The target is the replication protein A 70 kDa DNA-binding subunit-like protein from ants (Formicidae).

Target sequence: MYNLTEGALDKIMNGIDVKKPVLQILGYKKIPRSTNTDDRYRLLLSDGHGLNSFTILITQLNNLITNNILTQYTVCKILNYALTSINSNGTERRVMLILDIEVLVPGSEVGYRIVNPINTDCESRLEYGWDQVQYVLKNPSRIQ

Starting nanobody, numbered sequentially along the chain: EVQLVESGGGLVQAGGSLRLSCVASGIFASIKEMAWYRQPPGNERDWVATIEGDFTLYADSVKGRFTVSRDNAKNTLYLQMNSLEPEDTATYYCWDMKKKIWGQGTLVTVSS

Backbone model:
């Protein structure tokens, strides 16, 4: 059982560096694209407490999705990431760009959303614009 | 073999501008899917920007100040750097994302 880097997503999205956080992938989907670019994938990540759906994968890593390596519940170490911004409905939105990633535990081996004890005084609201894989999210998953 | 050669670096005062070039050469040279990275003295390489077709992304630290562009006829990638700050001091590298080839780098020094 891997321990996720609890609280990492809030820190990262507020510009605080977290070195090589261990996170869980809860899902992915394609972003609508122009006809002259490779597919772009948006990830839903969990740090065991918070979620972030404003994460994108550098297209150099798309084979990790298309070869079924980054599947639901996969636990990964994020080896390199950066913050960037995209325009979303007329508003600049900060996103996490995954530049390099290491699979620690395949999602089929984990099989569930990992939930760690929460320090609620540090909770920040992250936008979860992703209802198909999103567990909306006042009710943490039980470990079975 | 494909080679990437950066140029345009130098010493500039804070607030100044520089334009970097990265020329791709060789039998299969292309600049379709490229990135700029920079390595500050004594630090790791940091991502600066990516260009993929018409799509560009910038690190938050450079957005609004740096612009990536390309000239496909010359197999040349550009990085226009405006409003330079001392923290922009680094060796700048272009990176071919598909071929996984680095250029040799060009040094940019921004003095206060």
């Amino acid at each position: 059982m891997y321990n996720l880097t609890e609280g990492a997503l809030d820190k990262i999205m507020n510009g605080i560096d977290v070195k090589k956080p261990v996170l869980q992938i809860l899902g992915y989907k394609k972003i609508p694209r122009s006809t002259n670019t490779d597919d772009r994938y948006r990830l839903l990540l969990s740090d065991g407490h918070g979620l972030n759906s404003f994460t994108i994968l550098i297209t150099q890593l798309n084979n990790l999705i298309t070869n079924n390596i980054l599947t639901q519940y996969t636990v990964c170490k994020i080896l390199n990431y950066a913050l960037t911004s995209i325009n979303s409905n007329g508003t600049e939105r900060r996103v996490m760009l995954i530049l390099d990633i290491e699979v620690l535990v395949p999602g089929s081996e984990v099989g569930y959303r990992i939930v760690n004890p929460i320090n609620t005084d540090c909770e920040s609201r992250l936008e979860y614009g992703w209802d198909q894989v999103q567990y909306v999210l006042k009710n943490p998953s039980r470990i079975q | 073999e494909v080679q990437l050669v950066e140029s345009g670096g130098g010493l500039v005062q804070a607030g100044g501008s520089l334009r970097l070039s990265c020329v791709a050469s060789g039998i299969f040279a292309s600049i379709k899917e490229m990135a700029w990275y920079r390595q500050p003295p004594g630090n790791e390489r940091d991502w600066v920007a990516t260009i993929e077709g018409d799509f560009t992304l910038y690190a938050d630290s450079v957005k609004g100040r740096f612009t990536v562009s390309r000239d496909n006829a010359k197999n040349t990638l550009y990085l226009q750097m405006n409003s330079l700050e001392p923290e922009d001091t680094a060796t700048y590298y272009c990176w071919d994302m598909k071929k996984k080839i680095w250029g040799q780098g060009t040094l940019v020094t921004v003095s206060s």

Every structure and binding outcome here is computed rather than measured.

F55S+L57F appears, in the prediction, to impair binding severely. Both positions lie in the binder's CDR2, where F55 rests against target R40 and L57 against target L97. Serine removes a broad ring at one site while phenylalanine adds one at the other. The variant has no reliable placement on the target, and the loss cannot be divided between the edits.

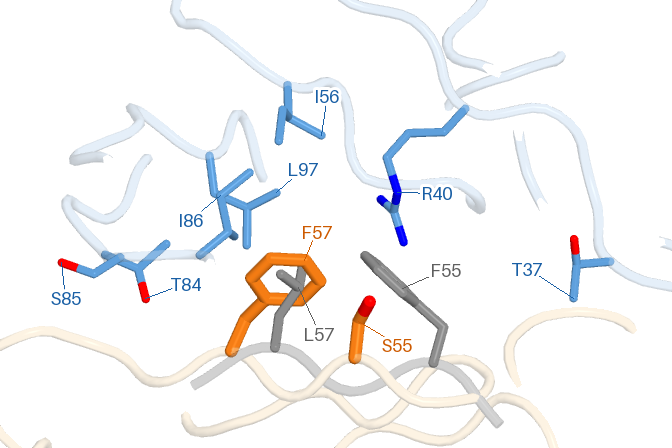
F55S+L57F near target R40 and L97, with old side chains gray, new ones orange and target residues blue. Throughout, dashed lines are the polar contacts of just the one model drawn; the text follows the consensus of the predictions, so the two can differ.

The bottom line on M97L is much poorer predicted binding. In CDR3, M97 lies against target I58 and Q60, and its backbone hydrogen-bonds to Q60. Leucine is also hydrophobic, but shorter and branched. The variant's position becomes uncertain, so no new contacts explain why so modest an edit costs so much.

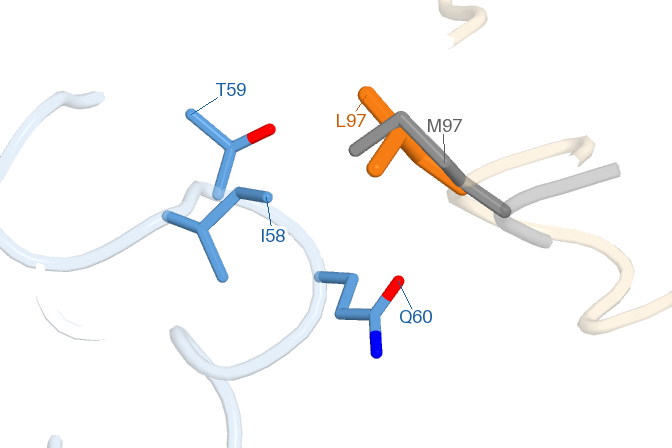
M97L beside target I58, T59 and Q60.

The modeled complex suggests that E52D+K98Q greatly loosens binding, leaving no well-defined arrangement. E52 in CDR2 forms a salt bridge with target R40 and both touches and hydrogen-bonds to target T59, while K98 in CDR3 only grazes target D38. Aspartate may be too short to serve both partners, though removing a positive charge near D38 could also matter.

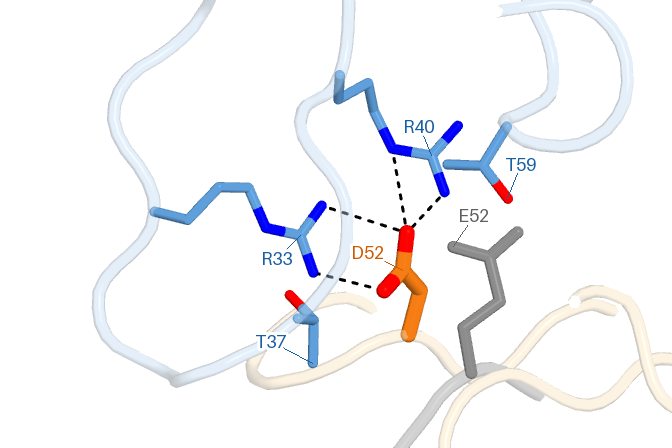
E52D with target R33, R40 and T59.

The D54Y+L57Y variant is a far worse predicted binder than the working design, which is still the starting sequence. D54 in CDR2 only brushes target N36, whereas L57 makes a hydrophobic contact with target L97. Two bulky tyrosines in one loop may be hard to accommodate, but the model cannot place the variant well enough to show a clash.

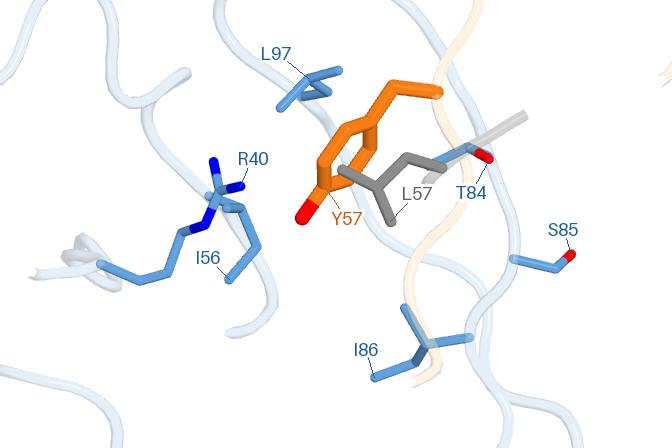
L57Y near target I86 and L97.

L57T+K98R appears to weaken modeled binding sharply, and the docking becomes unreliable. Arginine preserves the binder's positive charge near target D38, while threonine offers target L97 a smaller, more polar partner than leucine. Lost hydrophobic contact is a plausible cause, although the edits are not separated.

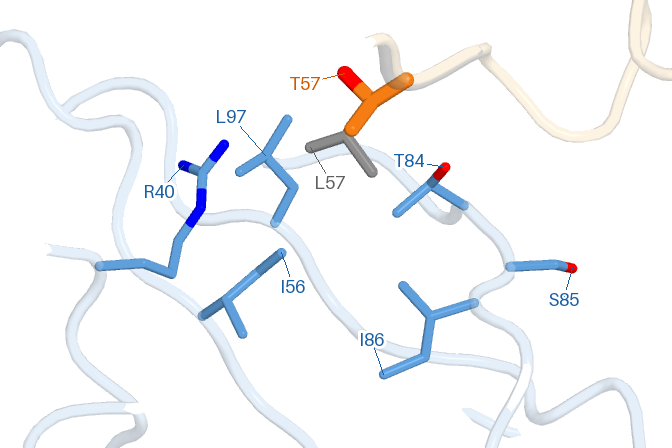
L57T near target L97, with the variant laid onto the earlier design's pose.

For L57F alone, the verdict is much poorer predicted binding. The leucine contact with target L97 gives way to a complex with no settled geometry. This edit is therefore sufficient for a large loss. Since phenylalanine is also hydrophobic, the inference is that this spot on the target's strands selects for size and shape too.

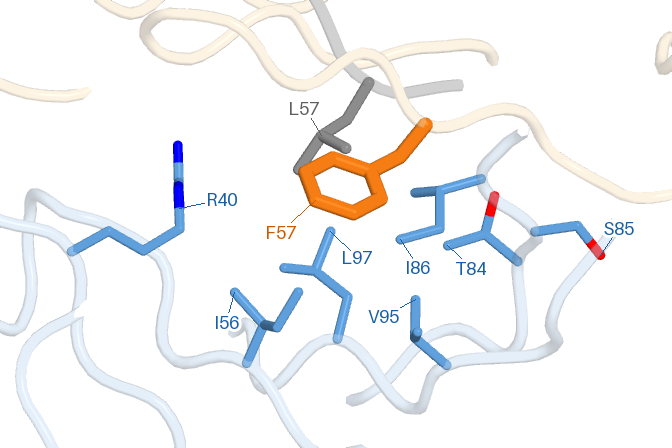
L57F among target T84, I86, V95 and L97.

Modeling suggests that E52Q+A59Q loosens binding greatly, with no dependable binding mode. Glutamine keeps the length of binder E52 but lacks the charge for its salt bridge to target R40. Binder A59, in CDR2, lightly touches target L83 and T84, and a longer side chain might crowd them. Either edit could be responsible.

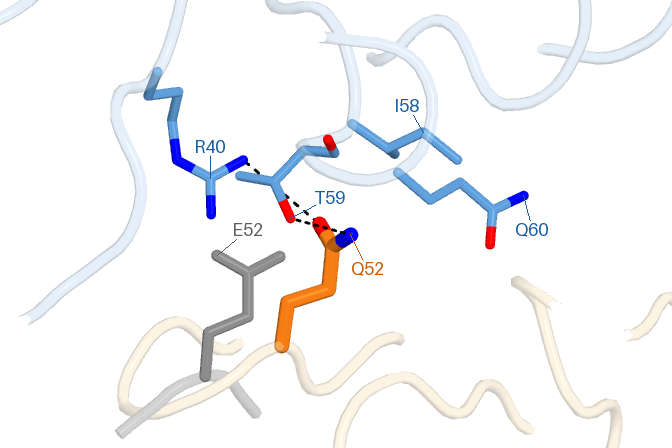
E52Q with target R40, T59 and Q60.

Against this target, L57E+Y58E is predicted to bind far worse than the working design and cannot be positioned with confidence. Binder Y58 hydrogen-bonds to target T84 through its backbone, which glutamate could in principle still do. At binder position 57, however, a charge replaces the hydrophobic partner of target L97, and burying a carboxylate is usually costly.

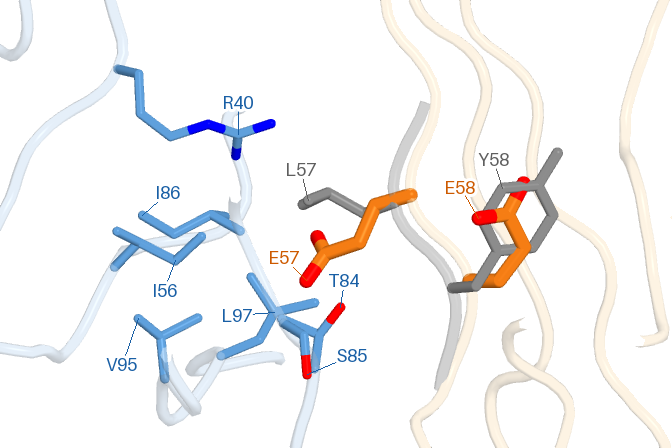
L57E+Y58E near target T84 and L97, with the variant laid onto the earlier design's pose.

I31L+L57F appears to impair predicted binding heavily. I31, in CDR1, has no consistent contact with the target, while L57 again gives up its fit against target L97. The placement is unresolved, as with L57F alone, so the CDR1 edit provides no evident rescue.

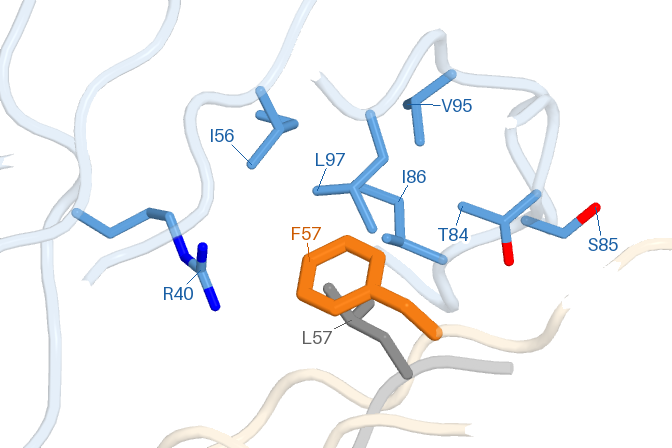
L57F beside target I86, V95 and L97.

The bottom line on E33Y+M97L is improved predicted binding, and it becomes the working design. In CDR1, E33 holds a negative charge close to target D38, another acid. Y33 removes that repulsion, lies against target T37 and D38, and hydrogen-bonds to the backbone of target N36 and D38. Binder L97 keeps methionine's contacts with target I58 and Q60 but loses the backbone hydrogen bond. Elsewhere, binder K32 gains a hydrogen bond to the N36 backbone and binder W95 settles against Q60.

Because M97L alone fares badly, the comparison points to E33Y as the helpful edit, probably because a neutral ring suits this acidic loop. Whether leucine adds anything alongside it is unknown.

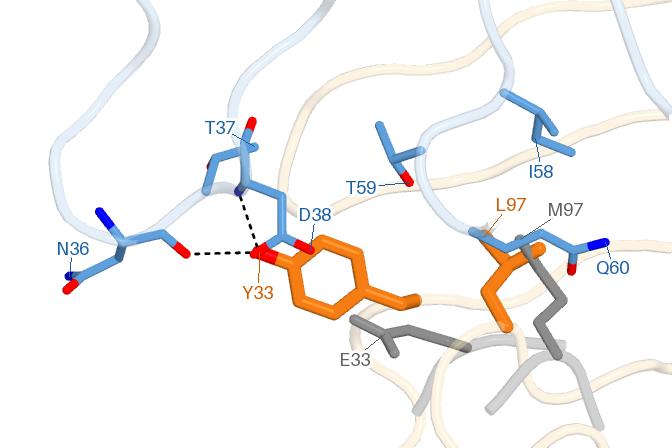
E33Y+M97L with target N36, T37, D38, I58 and Q60.

The model suggests that F55I+L97K greatly loosens binding relative to the new working design. In that design, binder F55 leans on target R33, and binder L97 covers target I58 and Q60. Isoleucine removes the flat ring, and lysine brings a charge to a partly hydrophobic patch. Both are possible liabilities, and no trustworthy pose emerges to distinguish them.

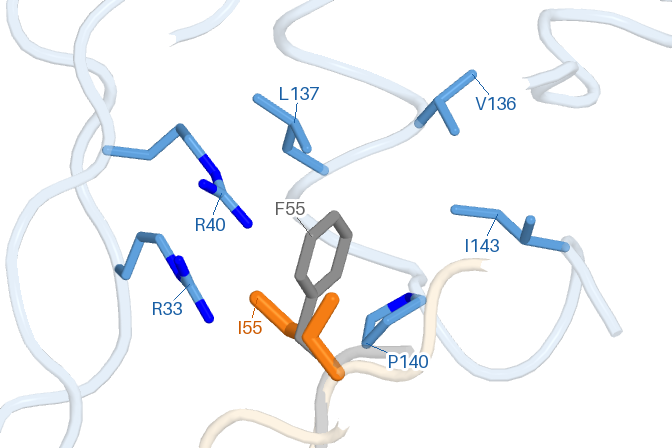
F55I near target R33 and R40, with the variant laid onto the earlier design's pose.

The D54R+F55L variant is a much worse predicted binder than the working design. Binder D54 has no steady partner, and R54 just reaches target T37. L55 retains the contact with target R33, and binder E52 even gains a hydrogen bond to the backbone of target T59. These contacts do not explain the loss, though an added positive charge near target R33 and R40 might be unfavorable.

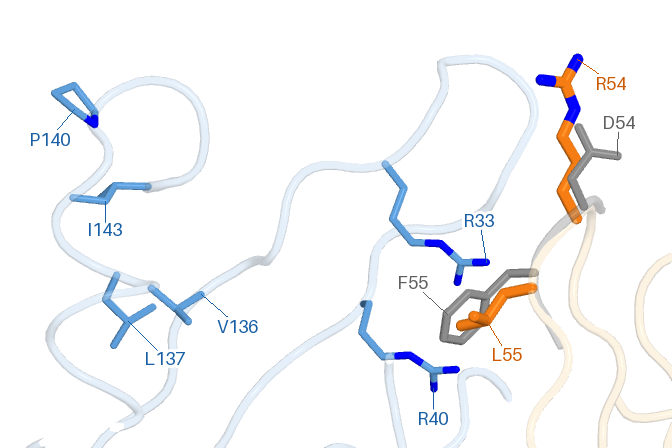
D54R+F55L with target R33 and R40 nearby.

F55H+L57F appears to damage modeled binding severely, leaving the binder without a clear position. Histidine offers target R33 a smaller, more polar ring, while phenylalanine replaces the leucine against target L97. Since L57F alone causes a large loss in the starting design, this says little about histidine.

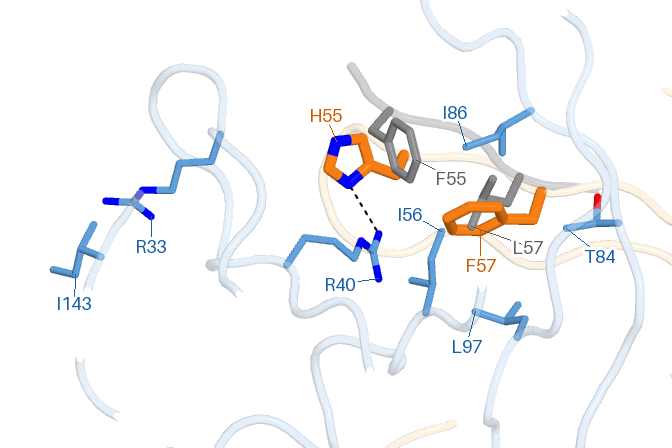
F55H+L57F with target R33, R40, I86 and L97.

For Y33P+L97I, the upshot is far poorer predicted binding, with no credible docking. Proline cannot reproduce the tyrosine's hydrogen bonds or broad contact along target N36 to D38, and it constrains the CDR1 backbone. Isoleucine shifts the branch point of the side chain facing target I58 and Q60. Losing tyrosine is the likelier cause, but neither edit is isolated.

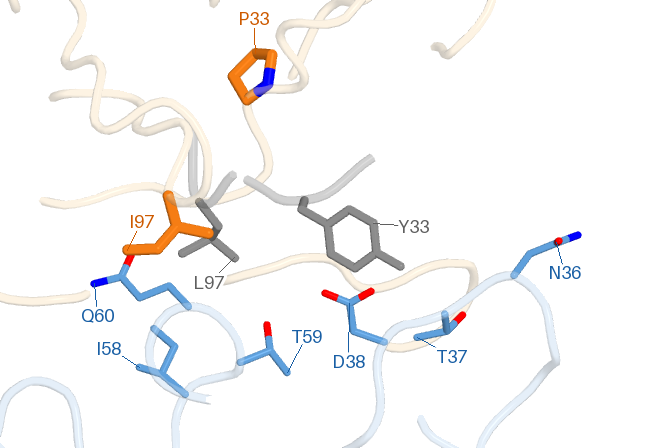
Y33P+L97I near target D38, I58 and Q60, with the variant laid onto the earlier design's pose.

The modeled complex suggests that F55S tightens binding, and the edit is carried forward. The ring against target R33 is gone, and serine only skims target R40. Binder E52 loses a salt bridge with R33 but gains a hydrogen bond to the backbone of target T59, while binder Y33 gains one to target D38.

A small polar residue may let its neighbors settle better, although that T59 bond also appears in D54R+F55L and cannot be the whole explanation. The earlier loss with F55S+L57F shows why paired edits need care: L57F can account for it unaided.

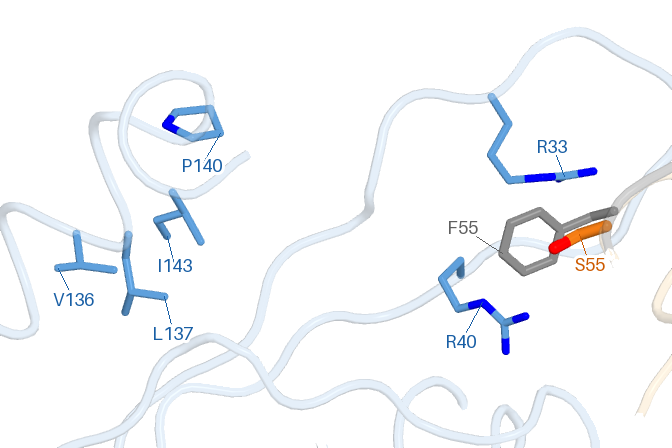
F55S beside target R33 and R40.

With L57F, the variant is predicted to be a far worse binder than the working design. Once more, leucine's contact with target L97 is replaced by an uncertain placement. The edits accumulated elsewhere in the binder, including the smaller side chain at nearby position 55, do not seem to make room for the ring.

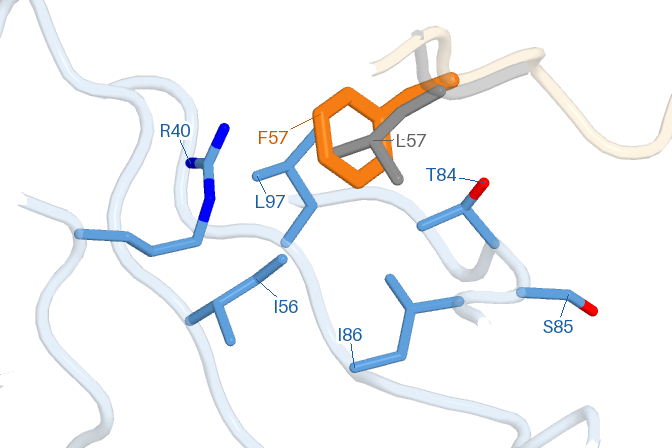
L57F with target T84, I86 and L97.

F28N+S55T appears to improve predicted binding and becomes the working design. Binder position 28, in CDR1, has no lasting target contact as either phenylalanine or asparagine. T55 exchanges serine's glancing contact with target R40 for a hydrogen bond to target R33. Threonine's extra methyl group may help orient the hydroxyl, but an indirect contribution from F28N cannot be excluded.

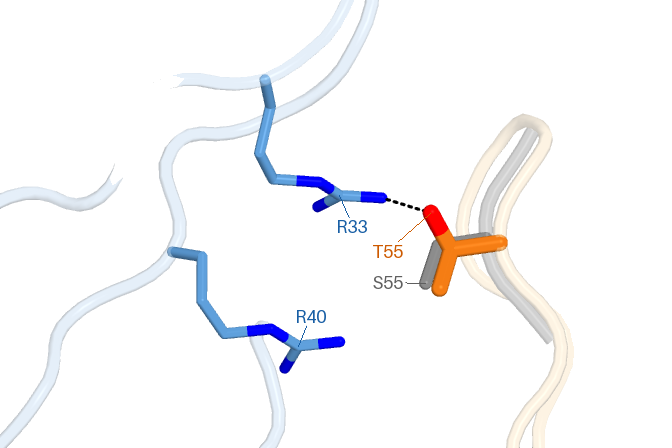
S55T with target R33 and R40.

The best design overall carries F28N+E33Y+F55T+M97L. It is predicted to bind far better than the start, and its interface is modeled with confidence.

Final sequence: EVQLVESGGGLVQAGGSLRLSCVASGINASIKYMAWYRQPPGNERDWVATIEGDTTLYADSVKGRFTVSRDNAKNTLYLQMNSLEPEDTATYYCWDLKKKIWGQGTLVTVSS

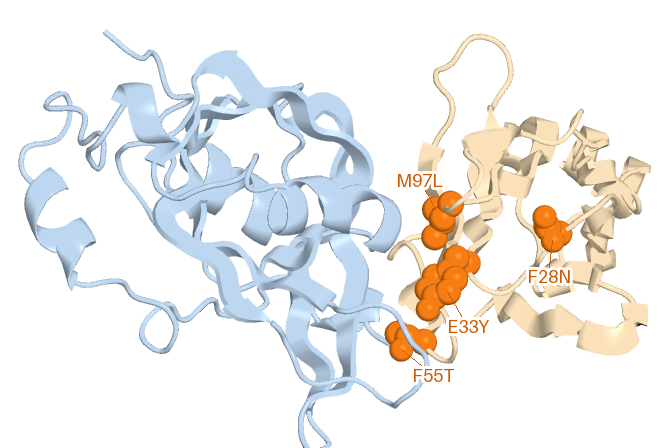
The whole final complex, with the target pale blue, the binder pale orange and side chains that differ from the start as orange spheres.

Along the target's N36 to D38 loop, the predictions favor a neutral aromatic hydrogen-bonder at binder position 33, where tyrosine engages D38. Binder K32 bonds to the N36 backbone, and binder K98 forms a salt bridge with D38. Near the target's arginines, they favor a small hydroxyl side chain at binder position 55, with threonine reaching R33. They also favor keeping glutamate at binder position 52, which bridges to R40 and hydrogen-bonds to T59, although its replacements are tested only in pairs.

On the target's strands, the predictions favor leucine at binder position 57 against target L97. Framework W47 covers target A82, T84, L97 and L99, and the backbone of binder Y58 bonds to T84. Framework D60 and K63 pair with target R94 and E92, respectively. These framework contacts persist from the start but are untested by edits. Target I58 and Q60 take a hydrophobic residue at binder position 97, with binder T50 supporting at I58 and binder W95 and K100 at Q60.

The clearest thing to avoid is phenylalanine at binder position 57, and variants with tyrosine, threonine or glutamate there also fare badly. With less certainty, the predictions disfavor an acid or proline at binder position 33, a shorter or uncharged residue at 52, a bulky one at 54 and a charge at 97. Even leucine at 97 is favored only in designs that also carry Y33.